Side-chain replacements in a nanobody against a Eubacteriales helix-turn-helix protein

The target was a helix-turn-helix conjugative transposon-like domain-containing protein from Eubacteriales.

Target sequence: MREPIHKGKDLPPIGVLRAASGGDSEAMERVLRYYDDYMSRLCTRTLYDKDGTPHVCVDAHMKRCLEIRLIRAVMRA

Starting nanobody, numbered sequentially rather than by an antibody scheme: QLQLVESGGGLVQAGGSMRLSCAASRNTIGFVVGWHRQAPGKQRELVAKILLLLTKYADSVKGRFTISRDNTKNTVYLQMNSLKVEDTAVYYCAATDVLTDETYWGQGTQVTVSS

Co-folded model of the target and the binder:
Amino acid sequence: MREPIHKGKDLPPIGVLRAASGGDSEAMERVLRYYDDYMSRLCTRTLYDKDGTPHVCVDAHMKRCLEIRLIRAVMRA
Amino acid sequence: QLQLVESGGGLVQAGGSMRLSCAASRNTIGFVVGWHRQAPGKQRELVAKILLLLTKYADSVKGRFTISRDNTKNTVYLQMNSLKVEDTAVYYCAATDVLTDETYWGQGTQVTVSS
Repeated sequence: MREPIHKGKDLPPIGVLRAASGGDSEAMERVLRYYDDYMSRLCTRTLYDKDGTPHVCVDAHMKRCLEIRLIRAVMRA
Repeated sequence: QLQLVESGGGLVQAGGSMRLSCAASRNTIGFVVGWHRQAPGKQRELVAKILLLLTKYADSVKGRFTISRDNTKNTVYLQMNSLKVEDTAVYYCAATDVLTDETYWGQGTQVTVSS
């Protein structure tokens, strides 16, 4: 399945990226939203109930860990 | 798995310019992509890196080198101007996944600056 087009072409503006790297929490939230689909897909698990019906779930703990890593990477830039 | 292929290296006179390319096998928007160099007898050192549009440079190259990206080609560039003999090295492209910390390396491209 193709990703939303925004991930390949619509980078957050440089001003937002610079503010996020400087510690602006609102700007960082915008960066996190840009990556949200990507992070969620990395944390997606398929769980099966007793009837064998699949349920797609996002592992919230793992996603939180990925968010922290992304924040650190942006702050180091 | 991410594969990186460097190109654009070669011989250039001091004061000259050269552009290196790092072509990735897929989108690198979630990676810190960097150029490193290793001169004979020296340790490999970071030259420049880019995350999204955020760039950082080694002090020895600031004002002379520019890192940039073209996401439509999955390619990161290093524009090298005002080259010096001491810029002679093998230049490596590296990409580190910001989420997993895994680093992928290219094979390197030789840059030789003659006086």

Every structure and binding outcome here was predicted by computation, and none was measured.

The first design, L54H in CDR2, was predicted to impair binding relative to the starting nanobody, which remained the reference. The leucine had rested against target L17, R18 and A77, whereas the histidine variant could not be placed reliably. A polar ring was probably a poor substitute on this largely nonpolar patch.

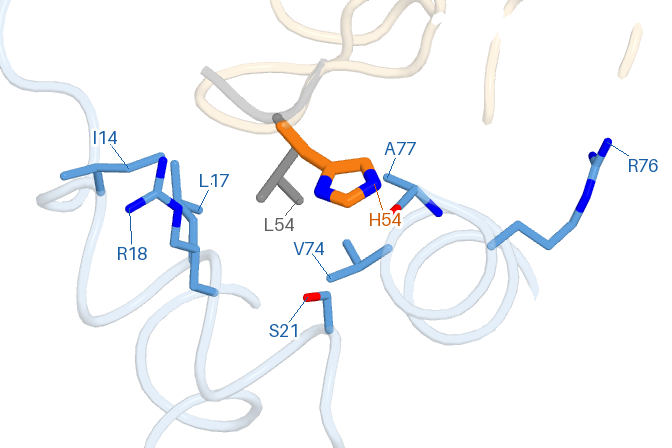
L54H laid onto the earlier design's pose near target L17, R18 and A77, with the old side chain gray, the new one orange and target residues blue. Throughout, dashed lines are the polar contacts of just the one model drawn; the description keeps to bonds found in a majority of the models.

V98I in CDR3 left predicted binding about the same and was not kept. Valine touched target A73, and isoleucine reached target Y35 as well. There seemed to be room for another methyl group, but no clear reward for it.

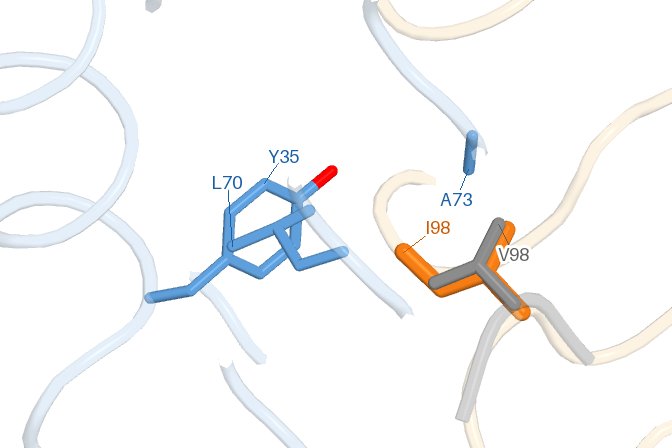
V98I with target Y35, L70 and A73.

In CDR1, F31Y made no appreciable difference to predicted binding, so the reference stood. Neither ring held a steady contact with the target, which presumably left the added hydroxyl with nothing to contribute.

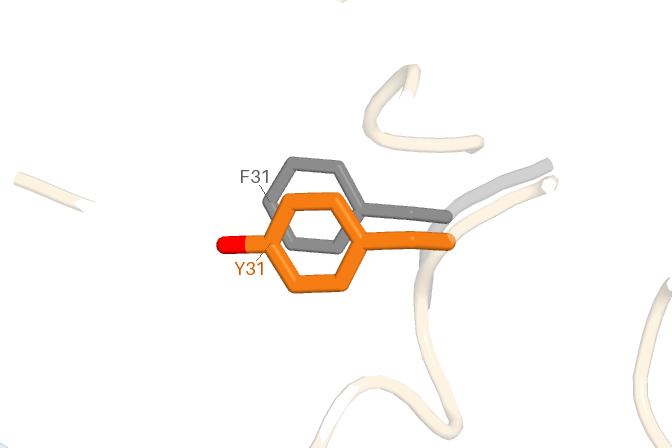
F31Y, with no target residue close enough to be drawn.

The CDR2 replacement L52E was predicted to impair binding. Leucine had lain against target L17 and Y35, and with glutamate no dependable pose emerged. Burying a carboxylate strips away its water, a cost these uncharged neighbors were unlikely to repay.

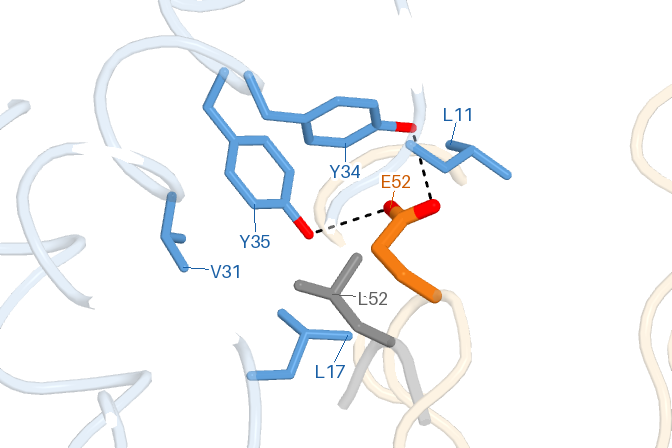
L52E with target L11, L17, Y34 and Y35.

With T100D in CDR3, the prediction was for impaired binding. Threonine had only grazed target R69, and the aspartate design had no trustworthy placement. An acid near an arginine might have been expected to help, and the contacts did not explain the result.

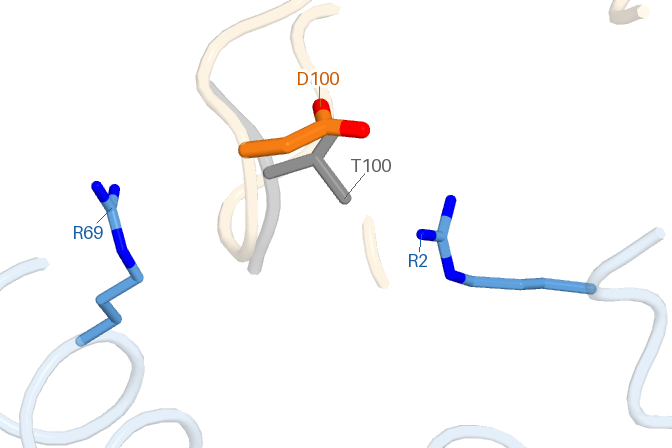
T100D with target R2 and R69.

Introducing L51R into CDR2 was predicted to impair binding. Leucine had covered target A73 and V74, while the arginine variant's position on the target was uncertain. These small nonpolar side chains probably offered little to a long, charged one.

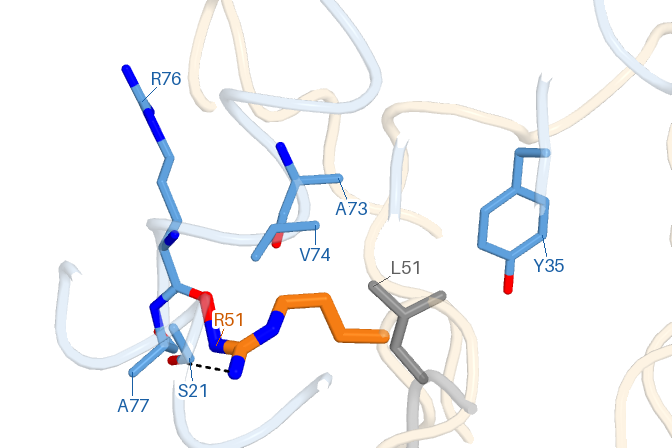
L51R with target A73, V74, R76 and A77.

G30L in CDR1 was predicted to improve binding greatly, and this design became the reference. Glycine had merely brushed target Y35, but leucine settled against both Y35 and Y38. Binder V98 also gained contact with target L70, although binder I29 lost its backbone hydrogen bond to target Y35. Filling the space beside the tyrosines with a hydrophobic side chain apparently far outweighed that loss.

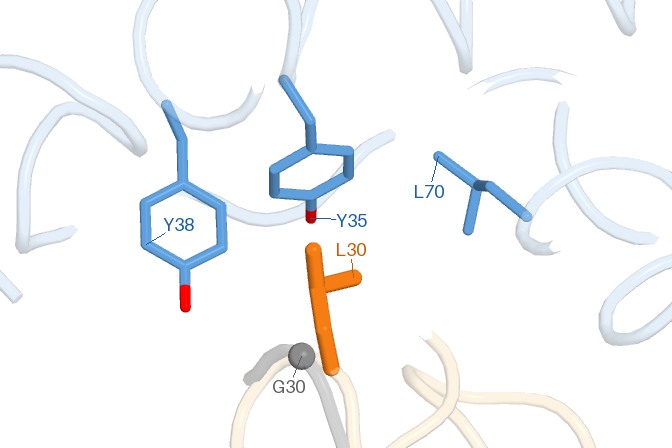
G30L with target Y35, Y38 and L70.

Against this new reference, L51I was predicted to impair binding. Leucine had been seated on target A73, V74 and A77, whereas isoleucine only skimmed A73 and A77. The pose shifted, and binder K56 lost a hydrogen bond to the backbone of target R76. Because the two side chains are isomers, the likely cause was shape: isoleucine branches closer to the backbone.

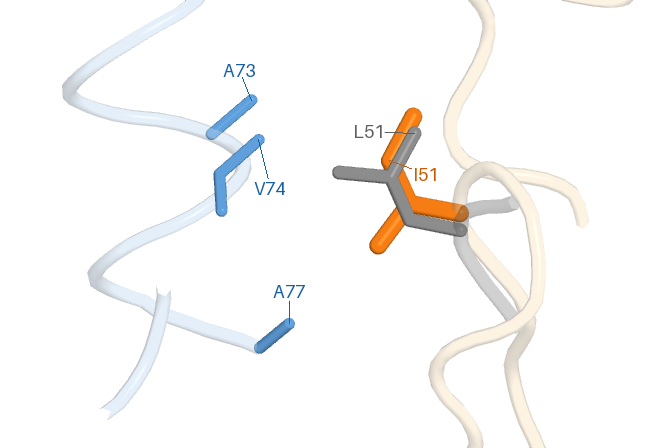
L51I with target A73, V74 and A77.

L54H, now made alongside binder L30, was predicted to impair binding severely. Histidine exchanged leucine's contacts with target L17, R18 and A77 for a hydrogen bond to target S21 and contact with target R76. The nanobody shifted, separating its L30, L51 and L52 from target Y38, V74 and Y35, respectively. New contacts formed elsewhere, including binder L30 with target L70, but evidently did not compensate.

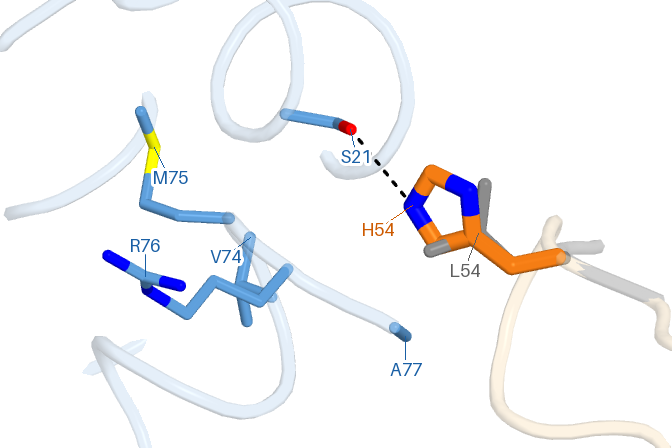
L54H with the old binder laid onto the new pose, near target S21, R76 and A77.

The next design, L52V, was expected to impair binding. In the reference, leucine spanned target L11, L17 and Y35, of which valine retained only L17. The hydrogen bond from binder K56 also disappeared, as did the contact of binder V98 with target L70, while binder R26 picked up target E3. Valine seemed too short to bridge this site.

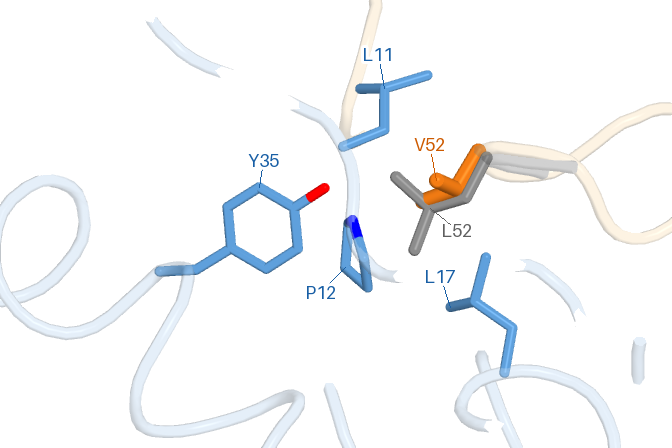
L52V with target L11, P12, L17 and Y35.

For L54I, a large impairment of binding was predicted. Isoleucine kept target L17 and A77 but let go of R18, and binder K56 no longer bonded to the backbone of target R76. Taken with the histidine designs, this suggested that the position needed leucine's shape as well as its nonpolar character.

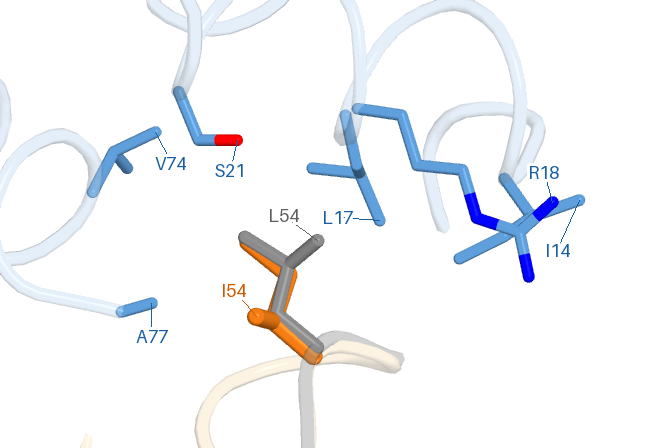
L54I with target L17, R18, S21 and A77.

Back in CDR1, L30F was predicted to impair binding sharply. Phenylalanine met target Y35 and Y38 just as leucine had, but binder V98 parted from target L70. The rigid ring may have disturbed neighboring packing, though so small a contact change hardly explained the size of the effect.

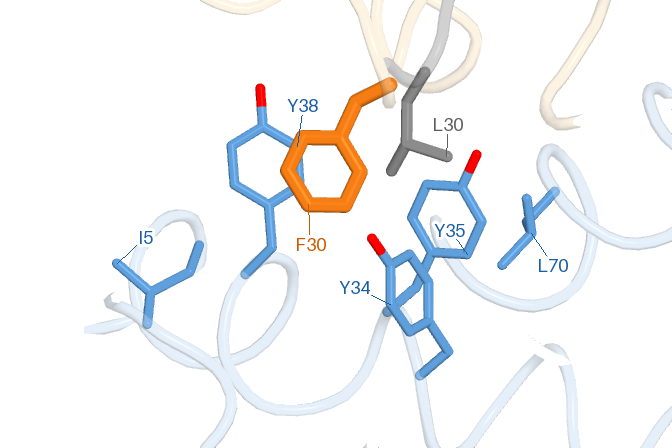
L30F with target Y35, Y38 and L70.

The CDR3 replacement L99F was predicted to improve binding and was carried forward with G30L as the reference. Phenylalanine preserved leucine's contacts with target Y38 and L66 and its backbone hydrogen bond to target R69, while extending to target M39 and L42. The larger ring probably filled a hydrophobic pocket that leucine had only partly occupied.

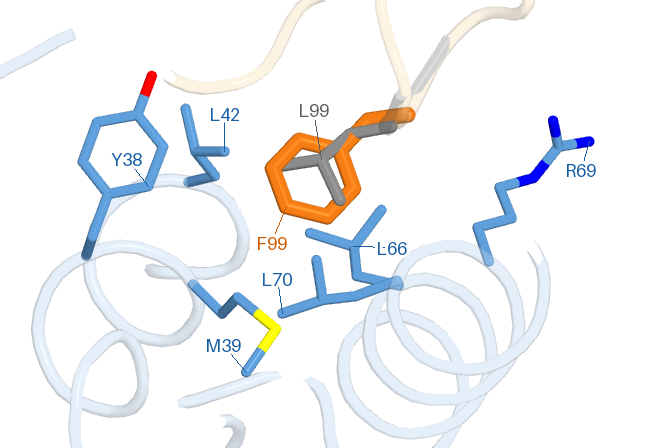
L99F with target Y38, M39, L42, L66 and R69.

At the same position, F99V strongly impaired predicted binding. Valine held on to target L42 and L66 and the backbone hydrogen bond, but lost target Y38 and M39. Although binder V98 gained contact with target R69, the short side chain probably left too much of the pocket empty.

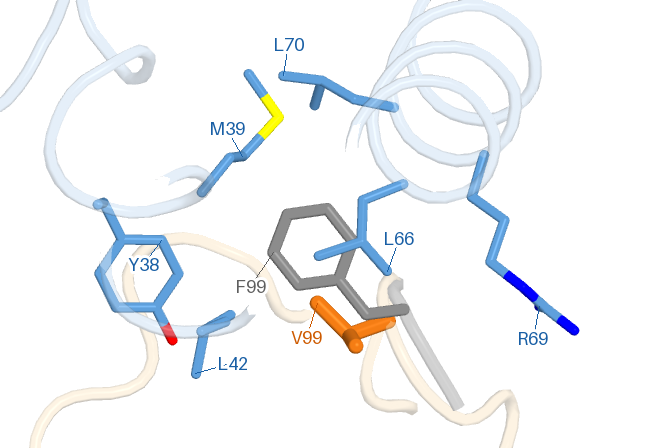
F99V with target Y38, M39, L42, L66 and R69.

One residue earlier, V98W was predicted to impair binding substantially. Valine had nestled against target L70 and A73, and the tryptophan design yielded no credible arrangement of the complex. A site that had earlier tolerated isoleucine was probably too tight for an indole.

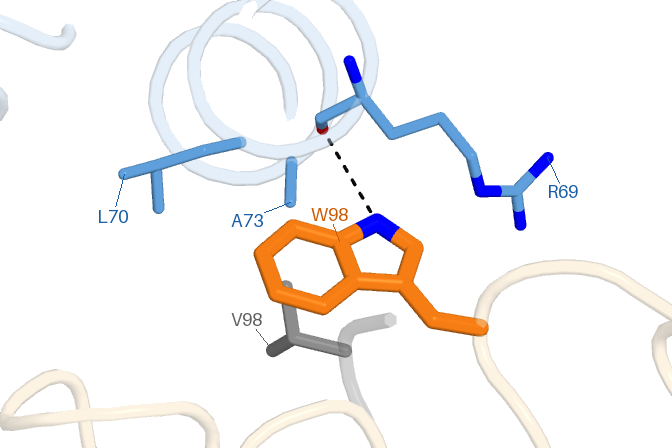
V98W with target R69, L70 and A73.

Predicted binding was essentially unchanged by D101G in CDR3, and the reference kept its aspartate. Glycine gave up the salt bridge to target R69 and made no lasting contact in its place. The ion pair seemingly added little, as often happens when water competes for both charges.

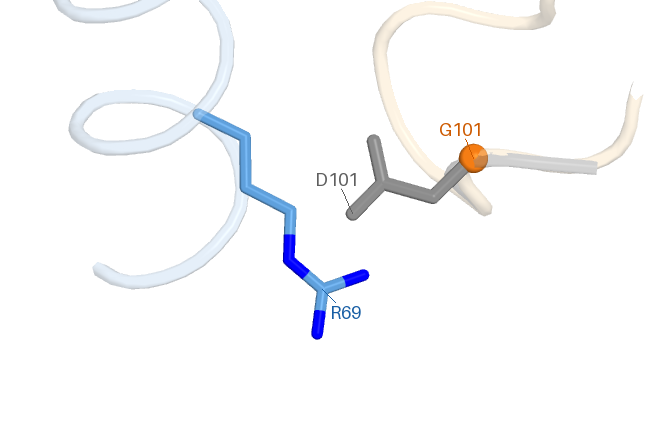
D101G with target R69.

L30W in CDR1 was predicted to impair binding heavily. Tryptophan kept leucine's partners, target Y35 and Y38, and added target H6, but binder L52 lost contact with target L11. As with phenylalanine, an aromatic side chain seemed to reach the tyrosines at the expense of the surrounding fit.

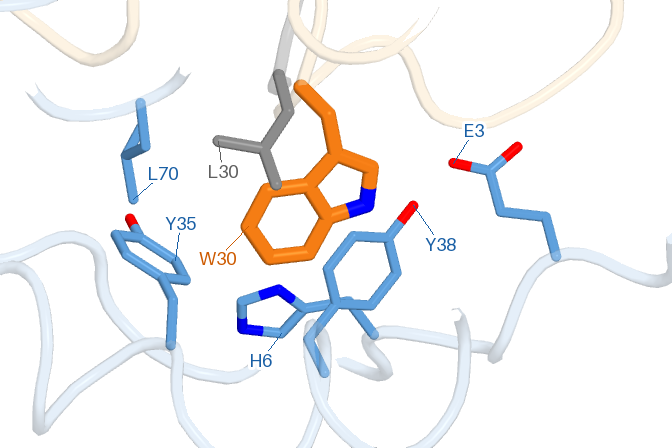
L30W with target H6, Y35 and Y38.

The best design overall combined G30L and L99F, and was predicted to bind far better than the starting nanobody.

Final sequence: QLQLVESGGGLVQAGGSMRLSCAASRNTILFVVGWHRQAPGKQRELVAKILLLLTKYADSVKGRFTISRDNTKNTVYLQMNSLKVEDTAVYYCAATDVFTDETYWGQGTQVTVSS

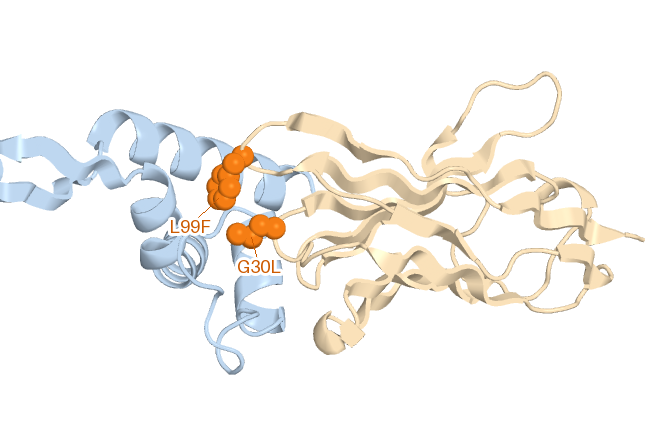
The whole final complex, with the target pale blue, the binder pale orange and the side chains changed by G30L and L99F as orange spheres.

The predictions favored a binder that covered the target's helices with closely fitted hydrophobic side chains. At binder position 30, leucine against target Y35 and Y38 did much better than glycine, phenylalanine or tryptophan. Position 99 preferred phenylalanine to leucine or valine in the pocket formed by target Y38, M39, L42 and L66. Position 98, beside target L70 and A73, suited a modest aliphatic residue such as valine.

In CDR2, the predictions favored leucine at position 51 against target A73, V74 and A77, at 52 against target L11, L17 and Y35, and at 54 against target L17, R18, S21 and A77. Binder I29 and L53 added nonpolar contacts around target L11, and binder K56 bonded to the backbone of target R76, although none of these was varied. Binder positions 31 and 101 were indifferent to the replacements tried.

The changes to avoid, according to these predictions, were charged or polar residues in place of the CDR2 leucines at 51, 52 and 54, beta-branched residues at those same sites, aromatic bulk at 30 or 98, a short side chain at 99, and aspartate at 100.